# Side-chain swaps in a nanobody against BamC

The target was outer membrane protein assembly factor BamC, from Pseudomonadota: MNNSCCRSLAIASLCILLVGCYKAFPPVKSANVTHWQDGKPQATAQQLDPEQVKKLSDWLQSHRWGWHPVMATYQPSRLVWINHADDTKTSANLMKKVITVGQHQRSLSETESQELHSIIGAQEGG

The starting nanobody, numbered sequentially like the target, was: DVQLVESGGGVVQPGGSLRLSCVASGYDSFYWTYGWYRQAPGKEREKVAHIVGGIGPIYADSAKGRFTISRDESKNTVYLQMNSLRPEDTAAYYCRAENILTGESYWGQGTLVTVSS

Predicted starting complex, target first:
């Protein structure tokens, strides 16, 4: 996947390629999760409790490498509606093998996928 | 109340293009999802395309490769660019907004698209 860390960015400079795979998201202040099937939310959003928020925020802080610009259209699966500590807002789409966060995406190992799905109170793949 | 006003429908020849617009008013858009639906005469309403927050768009199989949904947050407007139109695309097209926190949803009144040979 990451033979060249920032291959899909078409970045001309070596320094940009090295930084382009690095992404530090602001800490999470609050979040809501919607579960989707066949393009439909299965229920209204469920707010994450403070422990879930901390775990999600810590997970993002410990996984700063491997990010790329969003490269494909993805169906919604487990959407996390994030309000960050700096009052910016992003949406994340948690799938089995990929997570998107805002305009960035990252491949997930099986362990990483299970960790994230556990944090938000969901099962993989839906 | 959220109000949705669709525009851009009309009559077009097969292979032609149309751009539909849906202007939404009166709310914070982050927690809202938007979709385009259509209903052909004698058929059930079906989803055409859907855009959710900052997540990339979702298309029905019949729309993939021909239609593009997009959103201009500064104008609170959702677009459906329809290319390579076919007679089967003839339908009333509806915009829908749904709030993921409350479950509230609203429909526009529809805009008619006719693709005739």
């Amino acid at each position: 996947m990451n033979n060249s860390c920032c291959r899909s960015l078409a970045i001309a400079s070596l320094c940009i390629l090295l930084v382009g795979c690095y992404k530090a998201f602001p800490p999470v202040k609050s979040a809501n999760v919607t579960h989707w099937q066949d393009g439909k939310p299965q229920a209204t959003a469920q707010q994450l409790d403070p422990e879930q928020v901390k775990k999600l925020s810590d997970w993002l802080q410990s996984h700063r490498w491997g990010w790329h610009p969003v490269m494909a259209t993805y169906q919604p699966s487990r959407l996390v509606w994030i309000n960050h500590a700096d009052d910016t807002k992003t949406s994340a789409n948690l799938m089995k093998k990929v997570i998107t966060v805002g305009q960035h995406q990252r491949s997930l190992s099986e362990t990483e996928s299970q960790e994230l799905h556990s944090i938000i109170g969901a099962q993989e793949g839906g | 109340d959220v109000q949705l006003v669709e525009s851009g429908g009309g009559v077009v020849q097969p292979g032609g293009s149309l751009r539909l617009s849906c202007v939404a008013s009166g709310y914070d858009s982050f927690y809202w999802t938007y979709g385009w639906y259509r209903q052909a005469p004698g058929k059930e309403r079906e989803k055409v395309a859907h855009i959710v927050g900052g997540i990339g768009p979702i298309y029905a199989d019949s729309a993939k490769g021909r239609f593009t949904i997009s959103r201009d947050e500064s104008k609170n407007t959702v677009y459906l660019q329809m290319n390579s139109l076919r007679p089967e695309d003839t339908a009333a097209y509806y915009c829908r907004a749904e709030n993921i926190l409350t479950g509230e949803s609203y429909w526009g009144q529809g805009t008619l698209v006719t693709v005739s040979s």

All structures and binding changes were computed, not measured in the lab.

## The CDR loops around target W81 and P76

The first round combined binder swaps D28N, Y31W and G56R. D28 had formed a salt bridge with target K89, Y31 had grazed target N32, W81 and K89, and G56 had brushed target T73 and Y74. The variant was predicted to associate far less readily than the starting design, which remained the template, the best design so far. It had no reliable placement on the target, so no swap could be singled out.

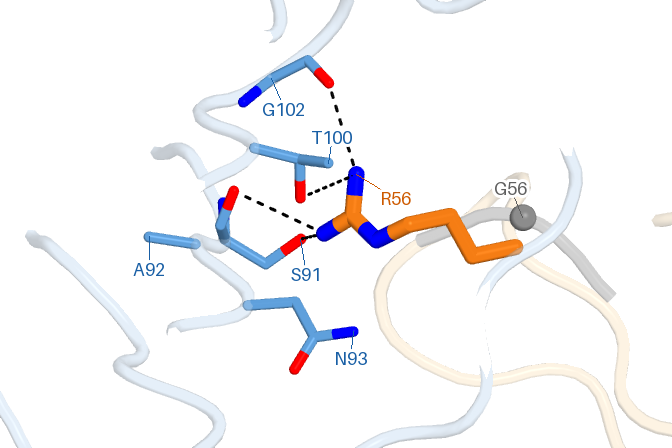
G56R with target S91, N93 and G102, showing the old side chain in gray, the new in orange and the target in blue. Each close-up shows one of several predicted models, with close polar atoms joined by dashes; the text goes by what most predictions agree on, which may be fewer bonds.

Round 2 paired Y31H with I100W. I100, in CDR3, had rested on target T34 and W81, with a backbone hydrogen bond to target A45. Built from the template, this variant was predicted to be much the weaker binder. Its position was uncertain. Tryptophan may have been too bulky, but Y31H could equally have been responsible.

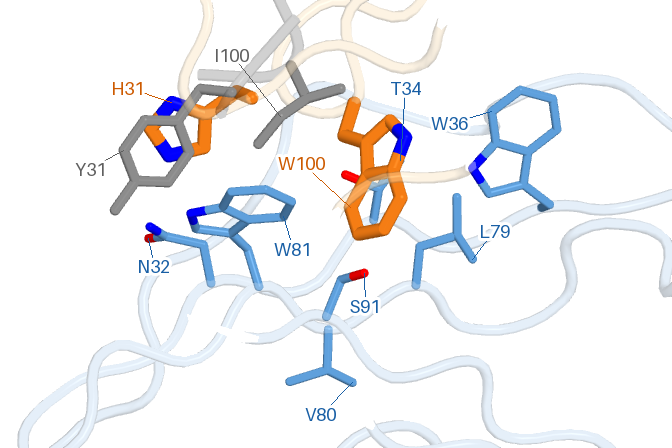
I100W and Y31H with target N32, T34, W36 and W81.

Round 3 tried I58F, at a CDR2 residue lying against target P76. The computed call was no difference, and the template stayed. Phenylalanine also reached target Q75, suggesting room for a ring but little reward.

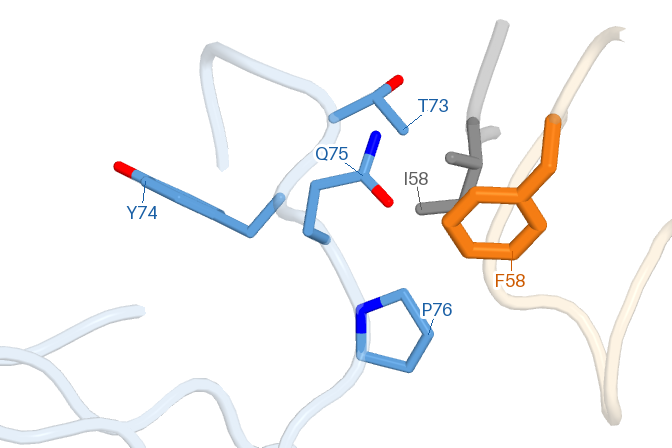
I58F with target Q75 and P76.

Round 4 made G56T, replacing the glycine beside target T73 and Y74. Modelled binding moved neither up nor down, leaving the template unchanged. Threonine only skimmed target Y74, probably too lightly to matter.

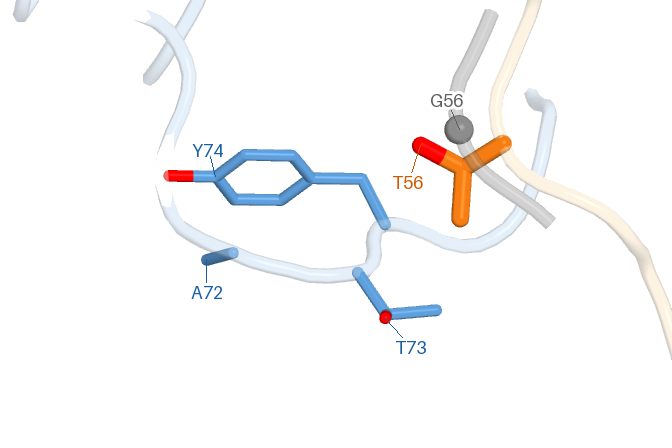
G56T with target A72, T73 and Y74.

Round 5 joined I58L, beside target P76, with I100A, beside target T34 and W81. The predicted interaction was preserved, and the template stood. L58 added target Q75, while A100 lost T34 but kept W81 and the bond to A45, which needs no side chain. Binder D28 lost its salt bridge and Y31 gained a hydrogen bond to target N83, so gains and losses may have cancelled.

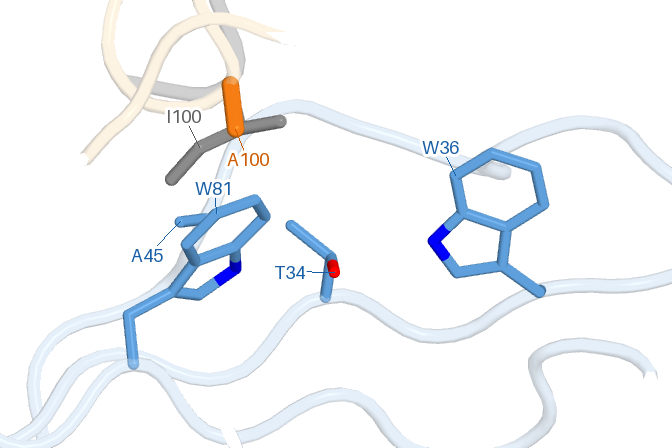
I100A with target T34, A45 and W81.

## The target strand around S91 and the patch near N32 and W36

Round 6 introduced G54Q and I55V in CDR2. G54 had just reached target S91, and I55 had leaned on target L79, S91 and N93. The prediction was tighter binding, and this became the template. Q54 lay against target T90 and G102 and hydrogen-bonded with S91, involving the backbone of both residues. V55 kept L79 and N93. Better anchoring to this strand was a plausible cause, though neither swap was tested alone.

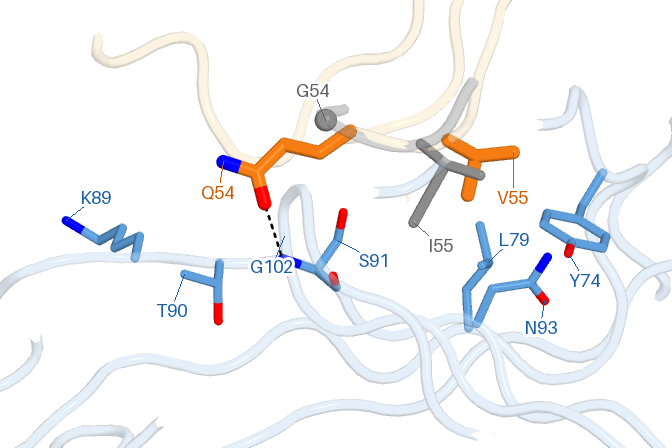
I55V and G54Q with target L79, T90, S91, N93 and G102.

Round 7 brought H50N, G56L and I100H. H50 had pressed on target W36, G56 had bordered target T73 and Y74, and I100 had met target T34, A45 and W81. The variant was expected to associate much less readily and was dropped. L56 and H100 touched more of the target, and Y31 bonded to target N32 and N83. However, N50 lost steady contact, V55 left target L79 and L101 left target N32. The added contacts apparently could not offset the disruption.

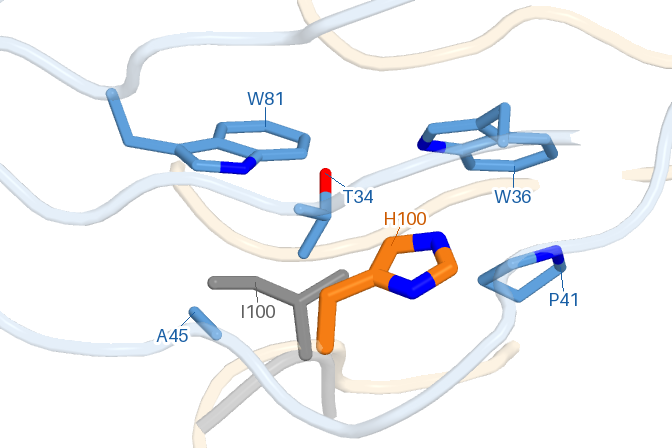
I100H with target T34, W36, P41, A45 and W81.

Round 8 made L101A, shortening the CDR3 leucine that rested on target N32. Against the template, this was by far the weaker predicted binder. No dependable complex emerged, suggesting that leucine's bulk supported the interface or the loop's shape.

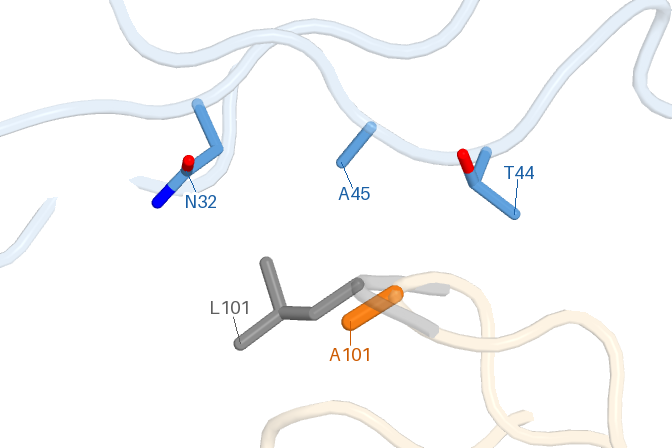
L101A with target N32, T44 and A45.

Round 9 combined Y31L, V52I and L101F. Y31 had lightly touched target N32, W81, N83 and K89, V52 had nestled among target W36, L79 and W81, and L101 had met target N32. The computed call was far worse. All three replacements were hydrophobic, so shape may have mattered, but the uncertain placement left the cause open.

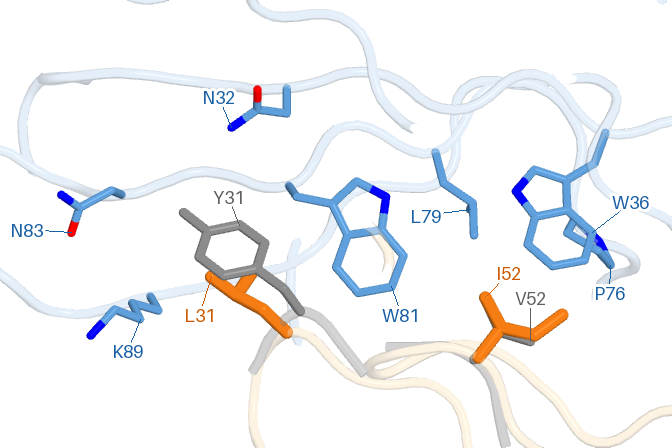
V52I and Y31L with target N32, W36, L79, W81 and N83.

Round 10 tested H50P, removing the ring that lay on target W36. Modelled binding moved downward, so the template stayed. P50 only grazed target G39, and binder Q54 lost its contact with target T90 and its bond to the S91 backbone. Proline, which cannot donate a backbone hydrogen bond, may also have distorted CDR2.

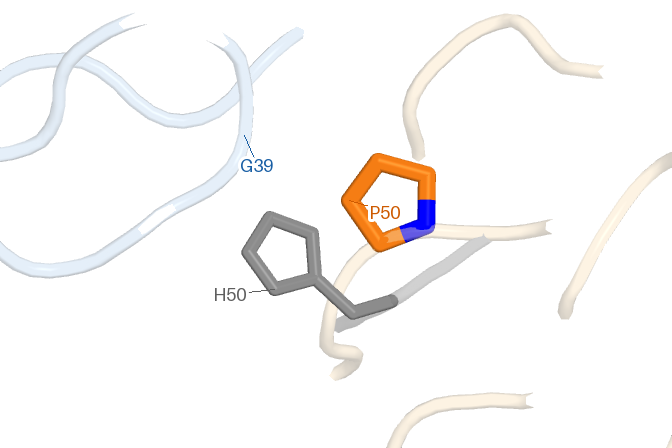
H50P with target G39, the old binder laid onto the new pose.

Round 11 paired F30M with Q54N. F30 had covered target W81, K89 and T90, while Q54 had engaged target T90, S91 and G102. The predicted interaction was severely undermined. The binder could not be placed with confidence. Losing the aromatic ring, shortening the amide's reach, or both could have explained this.

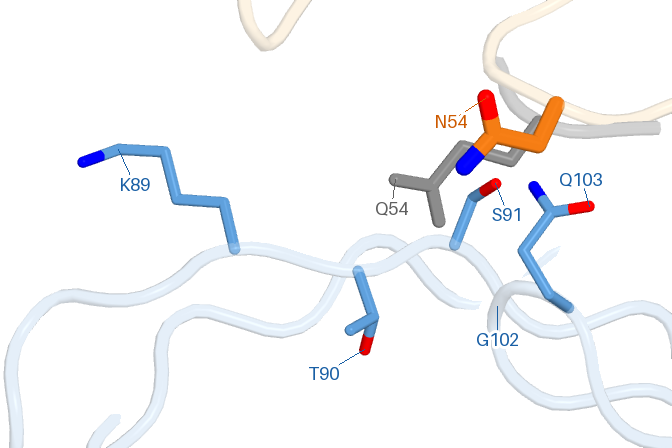
Q54N with target K89, T90, S91 and G102.

Round 12 introduced F30L and Y31A, removing both CDR1 rings beside target W81 and K89. Much looser binding was predicted, and neither was kept. Again no trustworthy arrangement appeared, consistent with a need for at least one of these aromatics.

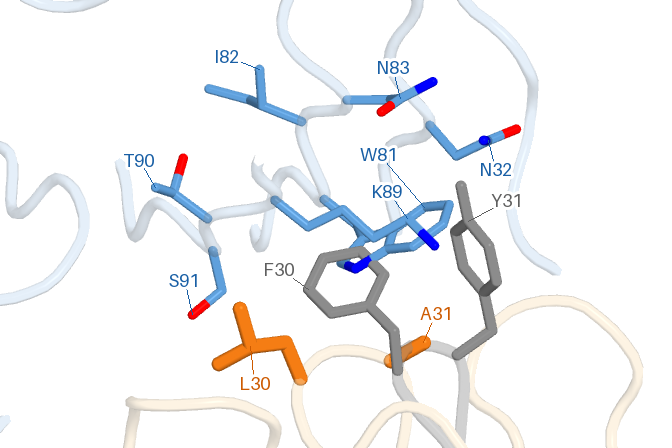
F30L and Y31A with target W81, N83, K89 and T90.

## CDR2 and the target loop around P41

Round 13 made G53A, Q54M and G103R. G53 had skimmed target W81 and S91, Q54 had bonded to S91, and G103 had brushed target T44. The variant was predicted to associate less readily than the template and was set aside. A53 settled on target W81, but M54 lost the hydrogen bonds and R103 still hardly reached T44. Binder I100 also lost target T34 and A45. These losses probably outweighed the gains, which included a backbone bond from binder G56 to target Y74.

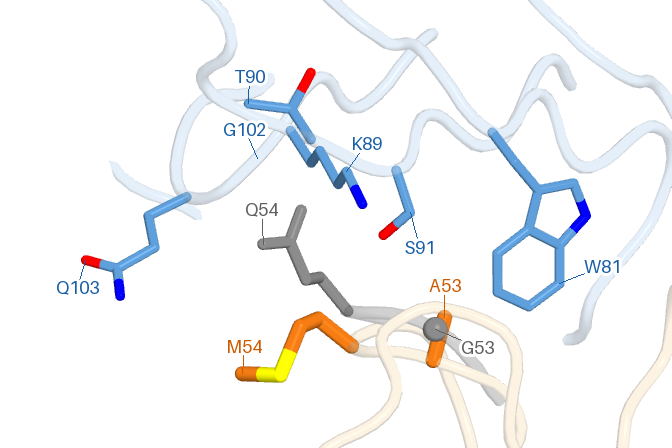
Q54M and G53A with target W81, T90, S91 and G102.

Round 14 combined G53T, near target W81 and S91, with L101V, on target N32. This variant was the weaker binder in the prediction, and the template held. V101 retained N32, T53 made no lasting contact, and Q54 lost target T90 and its own backbone's bond to S91. A side chain at 53 may have disturbed the turn, though neither variant there isolated that effect.

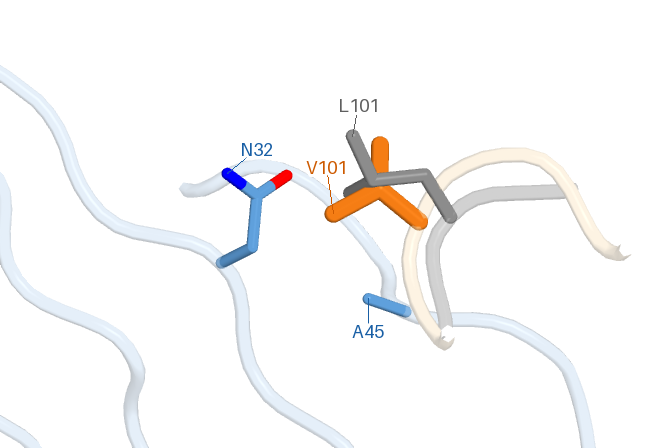
L101V with target N32 and A45.

Round 15 tried G56T, I100V and G103L. The glycines had sat loosely by target T73 and Y74 and by target T44, respectively, while I100 had held target T34, A45 and W81. The computed call was better, and all three entered the template. L103 spread over target P41, A43 and T44, V100 added target W36, and T56 merely grazed target Y74. Binder Y31, V52 and E98 gained target N83, P76 and P41, respectively. Since G56T had been neutral on the earlier template, fuller CDR3 packing was the likelier explanation.

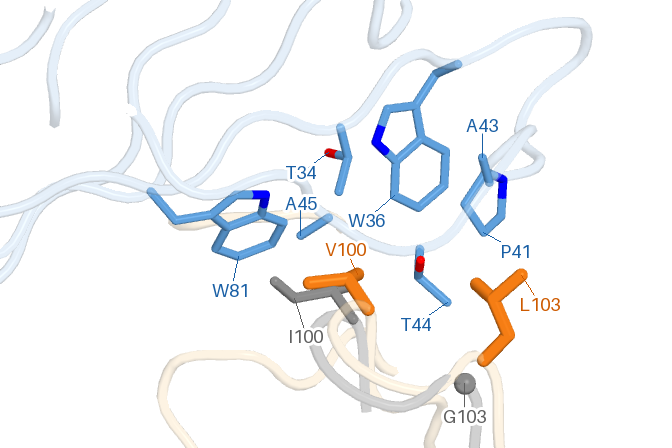
I100V and G103L with target T34, W36, P41, A43 and T44.

Round 16 brought F30D, T33M and L103S. F30 had spanned target W81, I82, K89 and T90, T33 had met target W36, and L103 had covered target P41, A43 and T44. Modelled binding moved sharply downward, and the swaps were discarded. D30 kept only K89, M33 scarcely reached W36, and S103 lost steady contact. Binder Y31 also lost its bond to target N83. Replacing hydrophobic bulk with small polar groups probably cost more than new contacts elsewhere returned.

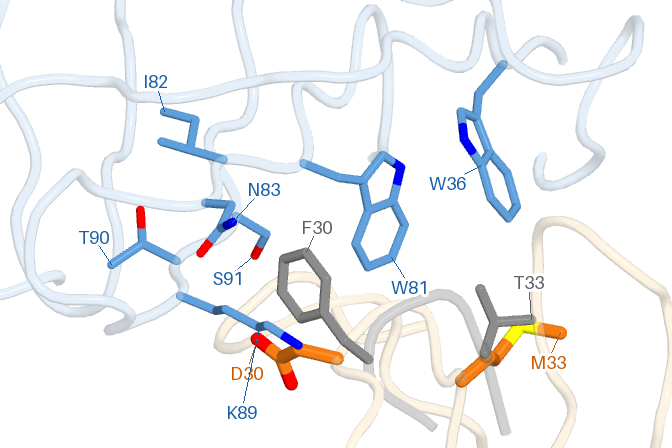
F30D and T33M with target W36, W81, I82, K89 and T90.

## The contacts near target T73 and N83

Round 17 tested P57T, at a binder proline just touching target T73. The predicted interaction was strengthened, making this the template. T57 only brushed target T73, Y74 and Q75, which explained little. However, binder H50 gained packing on target W36, T56 on target P76, and Q54 a hydrogen bond to target S91, while V52 and I58 each gave up some contact. Removing proline's constraint may have let CDR2 settle differently.

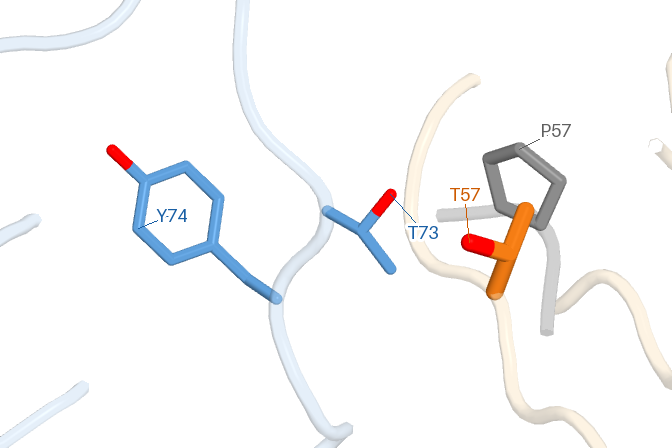
P57T with target T73 and Y74.

Round 18 introduced Y31Q. The binder tyrosine had lain on target W81 and hydrogen-bonded to target N83. The prediction was far looser binding, so Y31 stayed. Q31 still met W81 but lost the bond, and binder H50 left target W36. Glutamine apparently could not reproduce a rigid ring with a well-placed hydroxyl.

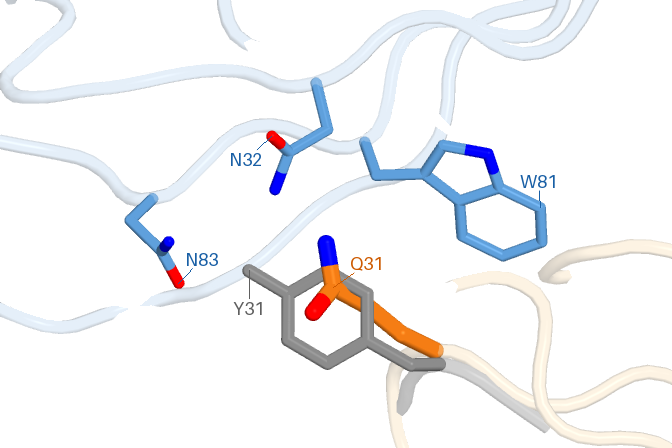
Y31Q with target N32, W81 and N83.

## What the predictions favored against BamC

The best design, from round 17, carried G54Q, I55V, G56T, P57T, I100V and G103L. It had a confidently modelled interface and far better predicted binding than the start.

Its sequence was: DVQLVESGGGVVQPGGSLRLSCVASGYDSFYWTYGWYRQAPGKEREKVAHIVGQVTTIYADSAKGRFTISRDESKNTVYLQMNSLRPEDTAAYYCRAENVLTLESYWGQGTLVTVSS

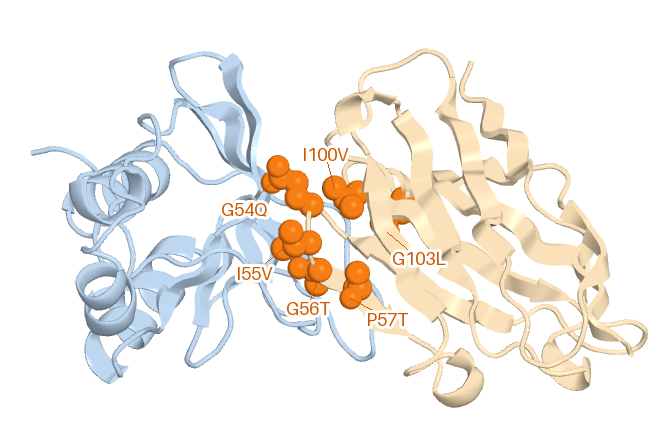
The whole final complex, with the target pale blue, the binder pale orange and side chains that differ from the start as orange spheres.

The predictions favored surrounding target W81 and W36 with close packing: aromatic binder F30 and Y31, compact T33, V52 and V100, and the ring of H50. They favored polar partners alongside, with Y31 bonding to target N83, Q54 to S91, T56 to N93 and the V100 backbone to A45. Binder D28 paired with target K89, although round 5 suggested this bridge could be traded.

The favored designs also had hydrophobic L103 over target P41 to T44, and threonine rather than proline at 57. Position 58 tolerated several hydrophobic shapes. The clearest swaps to avoid, each tested alone, were Y31Q, H50P and L101A, even though L101 was not among the final design's main contacts. Replacing F30, G53 or Q54, or putting a ring at 100, was also disfavored, but only in combination with other swaps.